Client: My target is a DUF309 domain-containing protein from Planctomycetota.

Target sequence: MIVERDARRRHPLKIAINWPPCIDRLKRRVQIVTEEFPEQYREGLRLFNDEEFFECHEVLEELWSETVGADRKFLQGLIQAAVALFHFGNENFGGAKKLYLSAHKNLDLFGDEFMGIQLSLFLLDFRQCFQELLDNTEAYPTTVGIRDELVPKIRYVSEGQRS

Starting nanobody: EVQLVESGGGLVQPGGSLTLSCAASGFTFSDAVMAWYRQAPGKKRELVAYITSNDRTKYMKSVKGRFTISRDNAKNSVYLQMNSLRAEDTAVYYCAAMGLNNPGLYWGQGTLVTVSS

Consultant: Every structure and binding effect discussed here is a computational prediction, not a measurement.

Client: I need a binder at least as good as the start. Does G104→T + L105→T clear that bar?

Consultant: Yes, it is predicted to surpass it, and both mutations carry forward. In the binder's CDR3 loop, L105 rests against target H57, whereas T105 hydrogen-bonds to H57 and E61 and adds a backbone bond to E61. Binder position 104 only grazes E61 either way. A hydroxyl plausibly suits this polar patch, though neither mutation is tested alone.

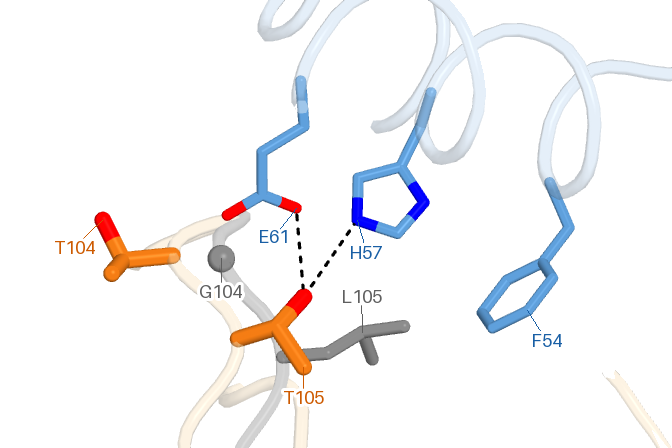
G104→T + L105→T, with old side chains gray, new ones orange, and target F54, H57 and E61 blue. Only one of the repeated predictions is pictured each time, with dashes for its possible hydrogen bonds; the text counts only contacts that most of the models share.

Client: Does Y50→M + S53→Y make the best design so far a weaker binder?

Consultant: Yes, far weaker in the prediction. In CDR2, Y50 lies against target F54 and F86, and S53 hydrogen-bonds to target N92. With both replaced, no reliable binding arrangement emerges, and either mutation could be responsible.

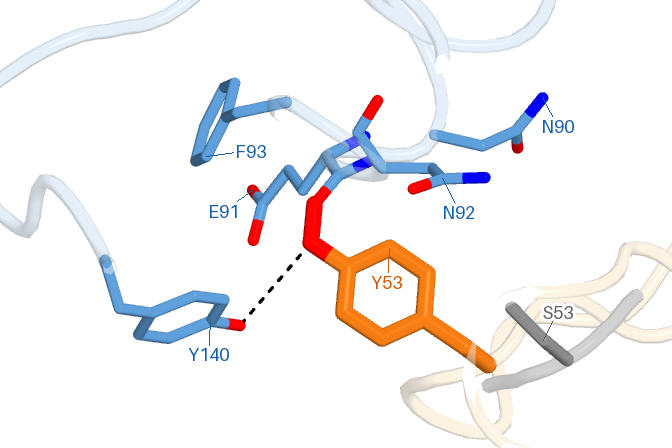
S53→Y, with target N90, E91, N92, F93 and Y140.

Client: Is R56→S + K58→H likely to strengthen binding?

Consultant: No, it is predicted to be about neutral and is not kept. CDR2's R56 forms a salt bridge with target E91 and contacts G89 and N90, while serine merely brushes N90. Binder K58 pairs with target E52 and E55, while histidine hydrogen-bonds to E55. The contacts don't explain why these losses cost so little.

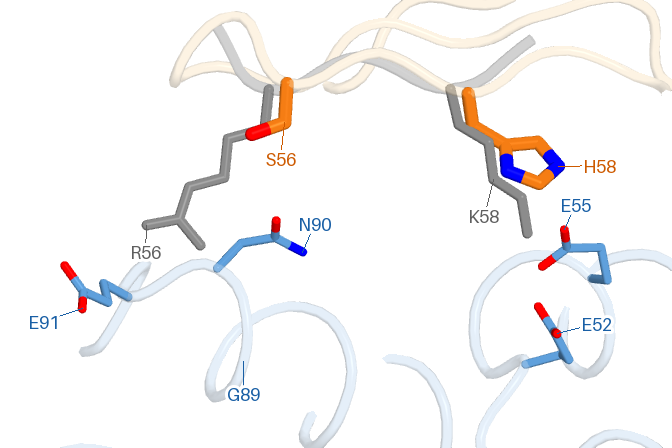
R56→S + K58→H, with target E52, E55, G89, N90 and E91.

Client: Would P103→Y help or hurt the interaction?

Consultant: Hurt, by the prediction. CDR3's P103 nestles against target I79, Q80, V83 and L99, with a backbone hydrogen bond to H57. Tyrosine reaches target Q76 but keeps only I79 and Q80, suggesting that compact proline fits this largely hydrophobic spot better.

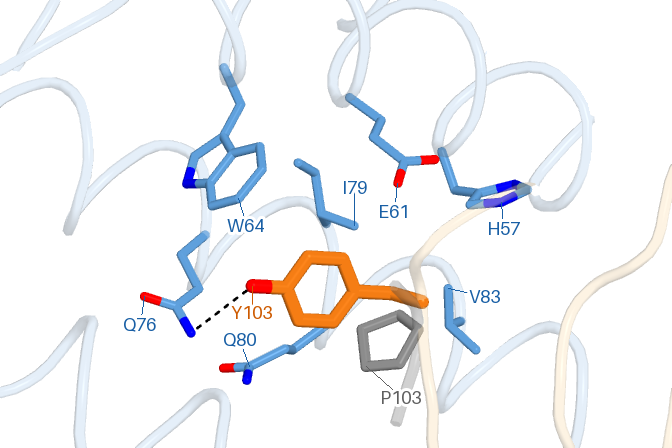
P103→Y, with target H57, Q76, I79, Q80 and V83.

Client: Does T105→S render the binder less effective?

Consultant: Yes, it is expected to bind less well. Serine keeps the hydrogen bonds to target H57 and E61, but nearby binder P103 trades target Q80 and V83 for W64 and Q76. Threonine's methyl group may help hold the loop in position.

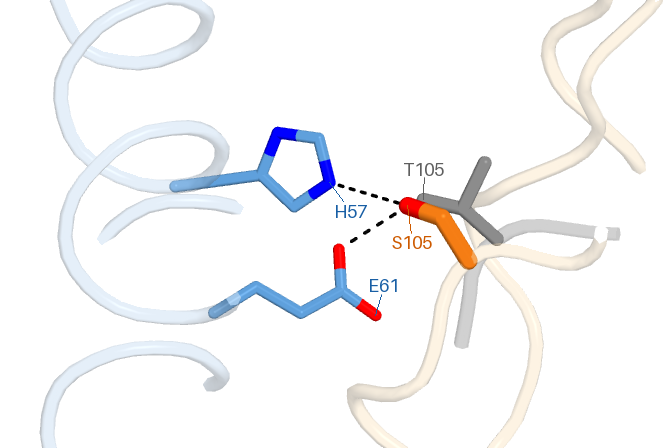
T105→S, with target H57 and E61.

Client: Does L100→G at least match the best design so far?

Consultant: No, its predicted binding falls short. CDR3's L100 sits against target H87, N92 and G95, with a backbone hydrogen bond to H87. Glycine loses that bond and leaves only glancing contacts, probably because it lacks a side chain and loosens the loop.

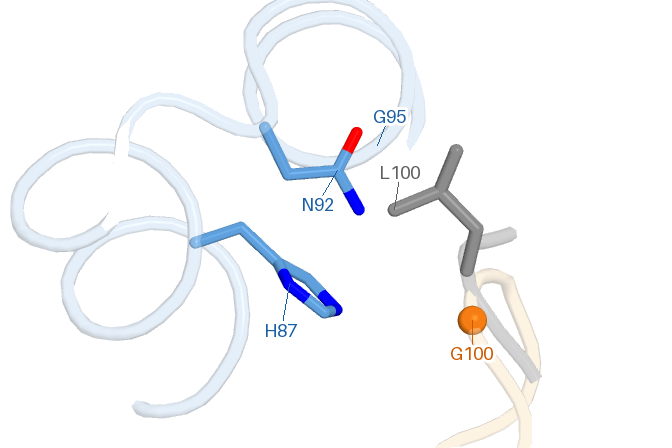
L100→G, with target H87, N92 and G95.

Client: Does V33→K make this a weaker binder?

Consultant: Yes, much weaker as modelled, with no dependable docking. CDR1's V33 lightly touches target F54, F86 and H87. A long, charged lysine is probably hard to accommodate beside those rings.

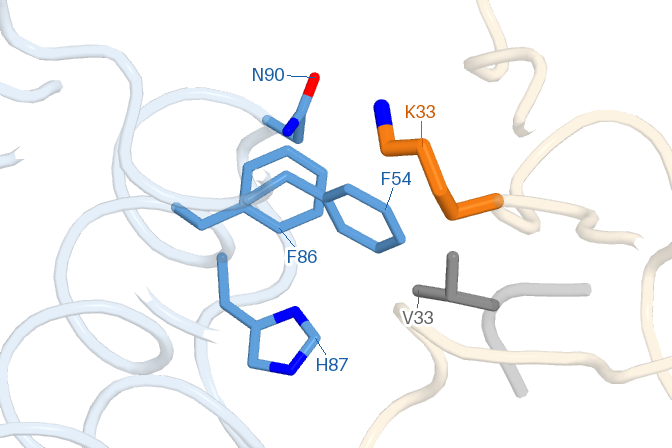
V33→K, with target F54, F86, H87 and N90.

Client: Is L100→Y likely to strengthen binding?

Consultant: No, it is predicted to weaken it. Tyrosine lies on target G94 and G95 and hydrogen-bonds to the G95 backbone, but gives up leucine's hold on target H87 and N92. Those contacts seem to matter more than added bulk.

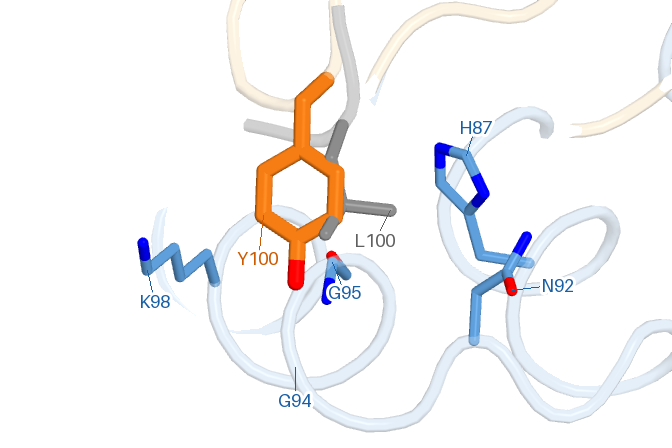
L100→Y, with target H87, N92, G94, G95 and K98.

Client: Would Y50→M alone help or hurt?

Consultant: It is predicted to hurt badly, leaving no convincing complex even with binder S53 intact. Flexible methionine apparently cannot replace the flat tyrosine ring against target F54 and F86.

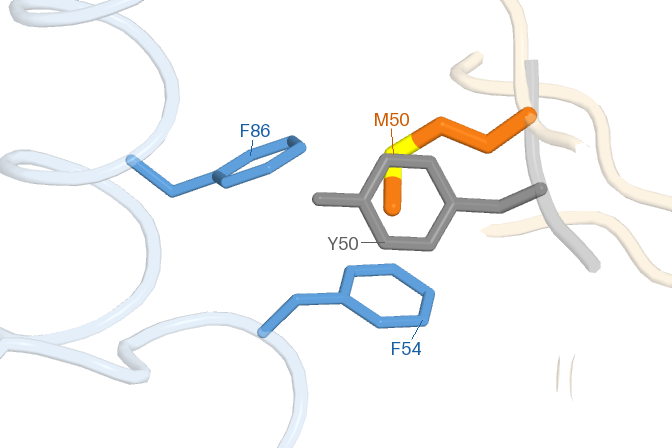
Y50→M, with target F54 and F86.

Client: Does K58→S render the binder less effective?

Consultant: Yes, far less effective in the prediction. Lysine's salt bridges to target E52 and E55 vanish, and serine makes no lasting contact. Histidine in the earlier paired variant still reaches E55, so serine may simply be too short for this acidic patch.

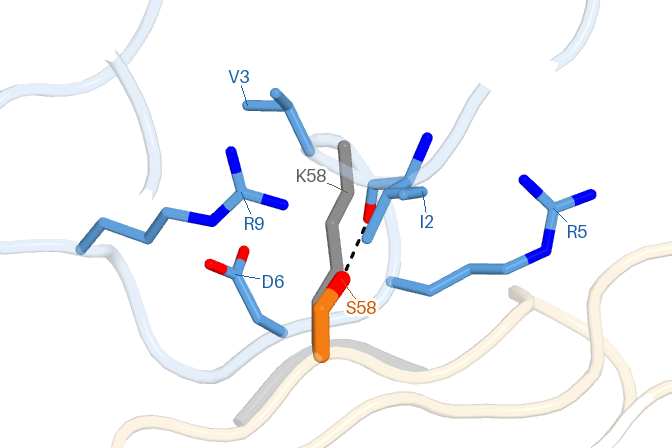
K58→S, with the old binder laid onto the new pose beside target I2, V3, R5, D6 and R9.

Client: Is the N101→Y variant at least as good as the best design so far?

Consultant: Yes, its computed binding is better, so the mutation is kept. CDR3's N101 contacts only target K98, whereas tyrosine also covers G94 and G95. Glycines leave a helix surface open, which may suit a flat ring. Elsewhere, binder R45 gains a salt bridge to target E58, and binder A35 meets target F54.

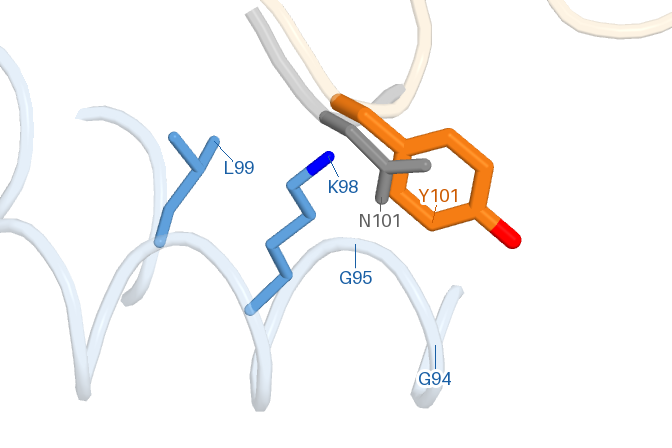
N101→Y, with target G94, G95, K98 and L99.

Client: Does T52→G make that design a weaker binder?

Consultant: Yes, far weaker by prediction, with no trustworthy placement on the target. CDR2's T52 rests on target F86 and N90. Glycine removes the side chain and may also leave the loop too flexible.

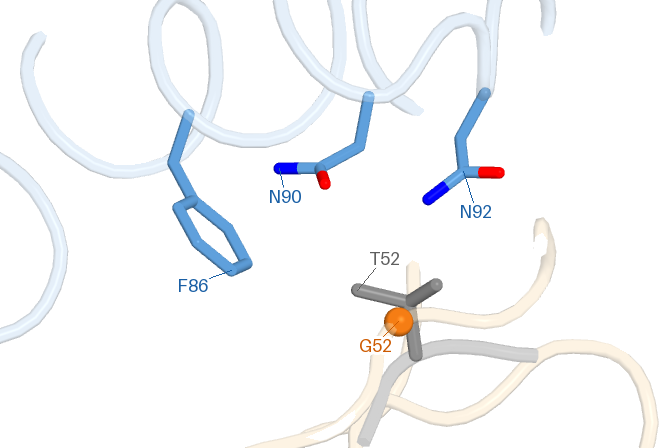
T52→G, with target F86, N90 and N92.

Client: Is R56→N likely to strengthen binding?

Consultant: No, weaker binding is expected. Short, neutral asparagine loses the salt bridge to target E91 and scarcely reaches N90. Yet serine loses the same bridge without apparent cost alongside K58→H in an earlier design, so that loss is an incomplete explanation.

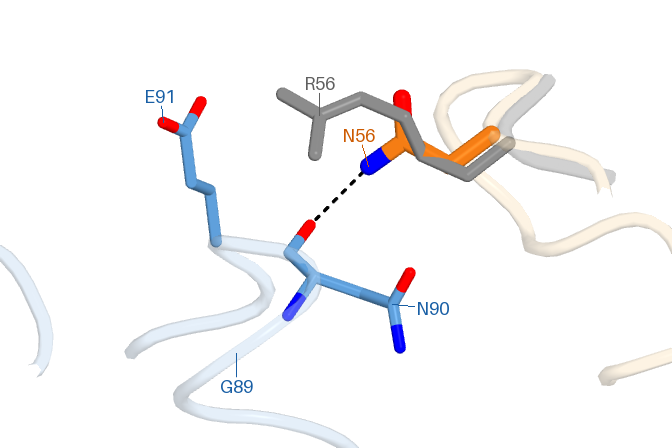
R56→N, with target G89, N90 and E91.

Client: Would A35→P + Y50→D help or hurt?

Consultant: Hurt severely, according to the prediction, which finds no credible complex. Binder A35 and Y50 both touch target F54, and Y50 also meets target F86. Proline may distort the binder's strand, while aspartate would put a charge against hydrophobic rings. Their effects cannot be separated here.

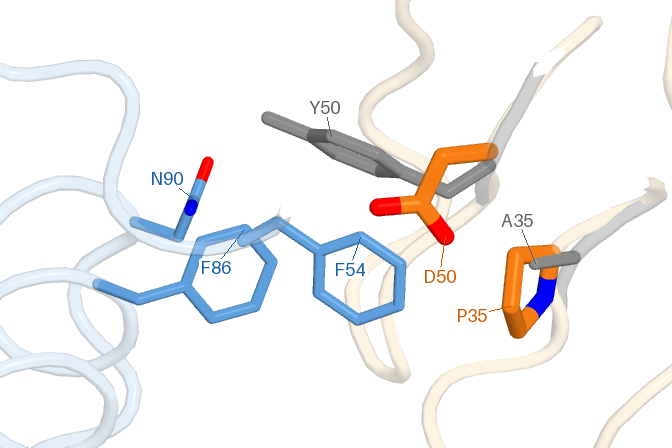
A35→P + Y50→D, laid onto the earlier design's pose beside target F54, F86 and N90.

Client: Does L100→Q clear the bar set by the best design so far?

Consultant: Yes, it is predicted to surpass it, and it carries forward. Glutamine keeps the backbone bond to target H87 and the contact with N92, both lost with glycine and tyrosine. It also hydrogen-bonds to N92, which plausibly explains the gain. Elsewhere, binder K44 gains a salt bridge to target E39.

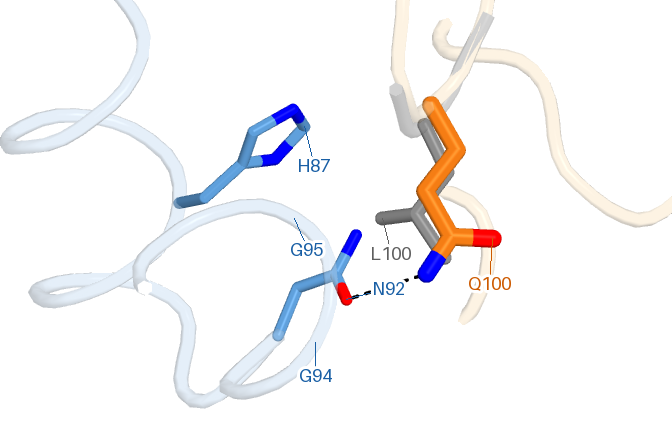
L100→Q, with target H87, N92, G94 and G95.

Client: Does T104→P make the binder weaker?

Consultant: Yes, far weaker as computed. Threonine only skims target E61, while proline settles against target W64. Despite new hydrogen bonds elsewhere, binder V33, A35 and Y37 all lose their packing against target F54. Proline's rigid backbone may reshape CDR3 and tilt the binder off that ring.

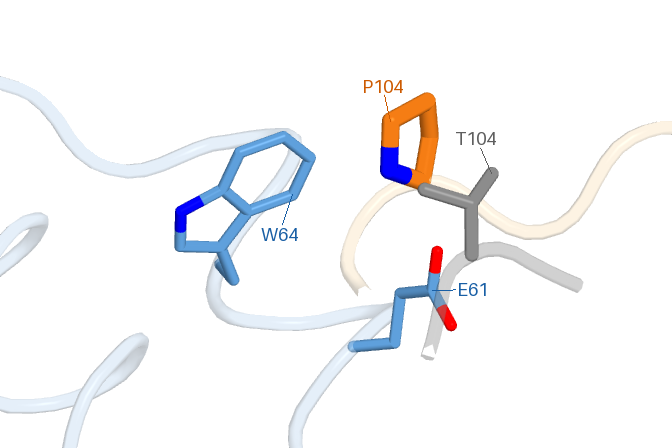
T104→P, with target E61 and W64.

Client: Which design is best overall?

Consultant: The one carrying L100→Q + N101→Y + G104→T + L105→T. It is predicted to bind far better than the start, with a confidently modelled interface.

Final sequence: EVQLVESGGGLVQPGGSLTLSCAASGFTFSDAVMAWYRQAPGKKRELVAYITSNDRTKYMKSVKGRFTISRDNAKNSVYLQMNSLRAEDTAVYYCAAMGQYNPTTYWGQGTLVTVSS

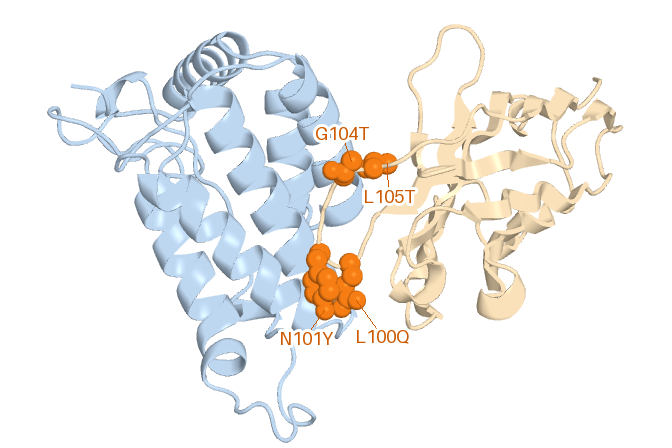
The final complex, with the target pale blue, the binder pale orange and side chains that differ from the start as orange spheres.

Client: What does this target want from a binder?

Consultant: The predictions favor close, uncharged packing around target F54 and F86, supplied by the binder's aromatic Y50, its compact V33, A35 and T52, and its Y37, L47 and M98. Around that core, they favor positive side chains facing the target's glutamates, especially binder K58, supported by K44, R45 and R56.

In CDR3, they favor an amide at 100 for target N92, a ring at 101 over target G95 and K98, proline at 103 against target I79 and V83, and threonine at 105 for target H57 and E61.

They disfavor putting charge beside the aromatic core, losing the ring at binder position 50, stripping the side chains at 52, 58 or 100, and placing tyrosine at 100 or 103 or proline at 104.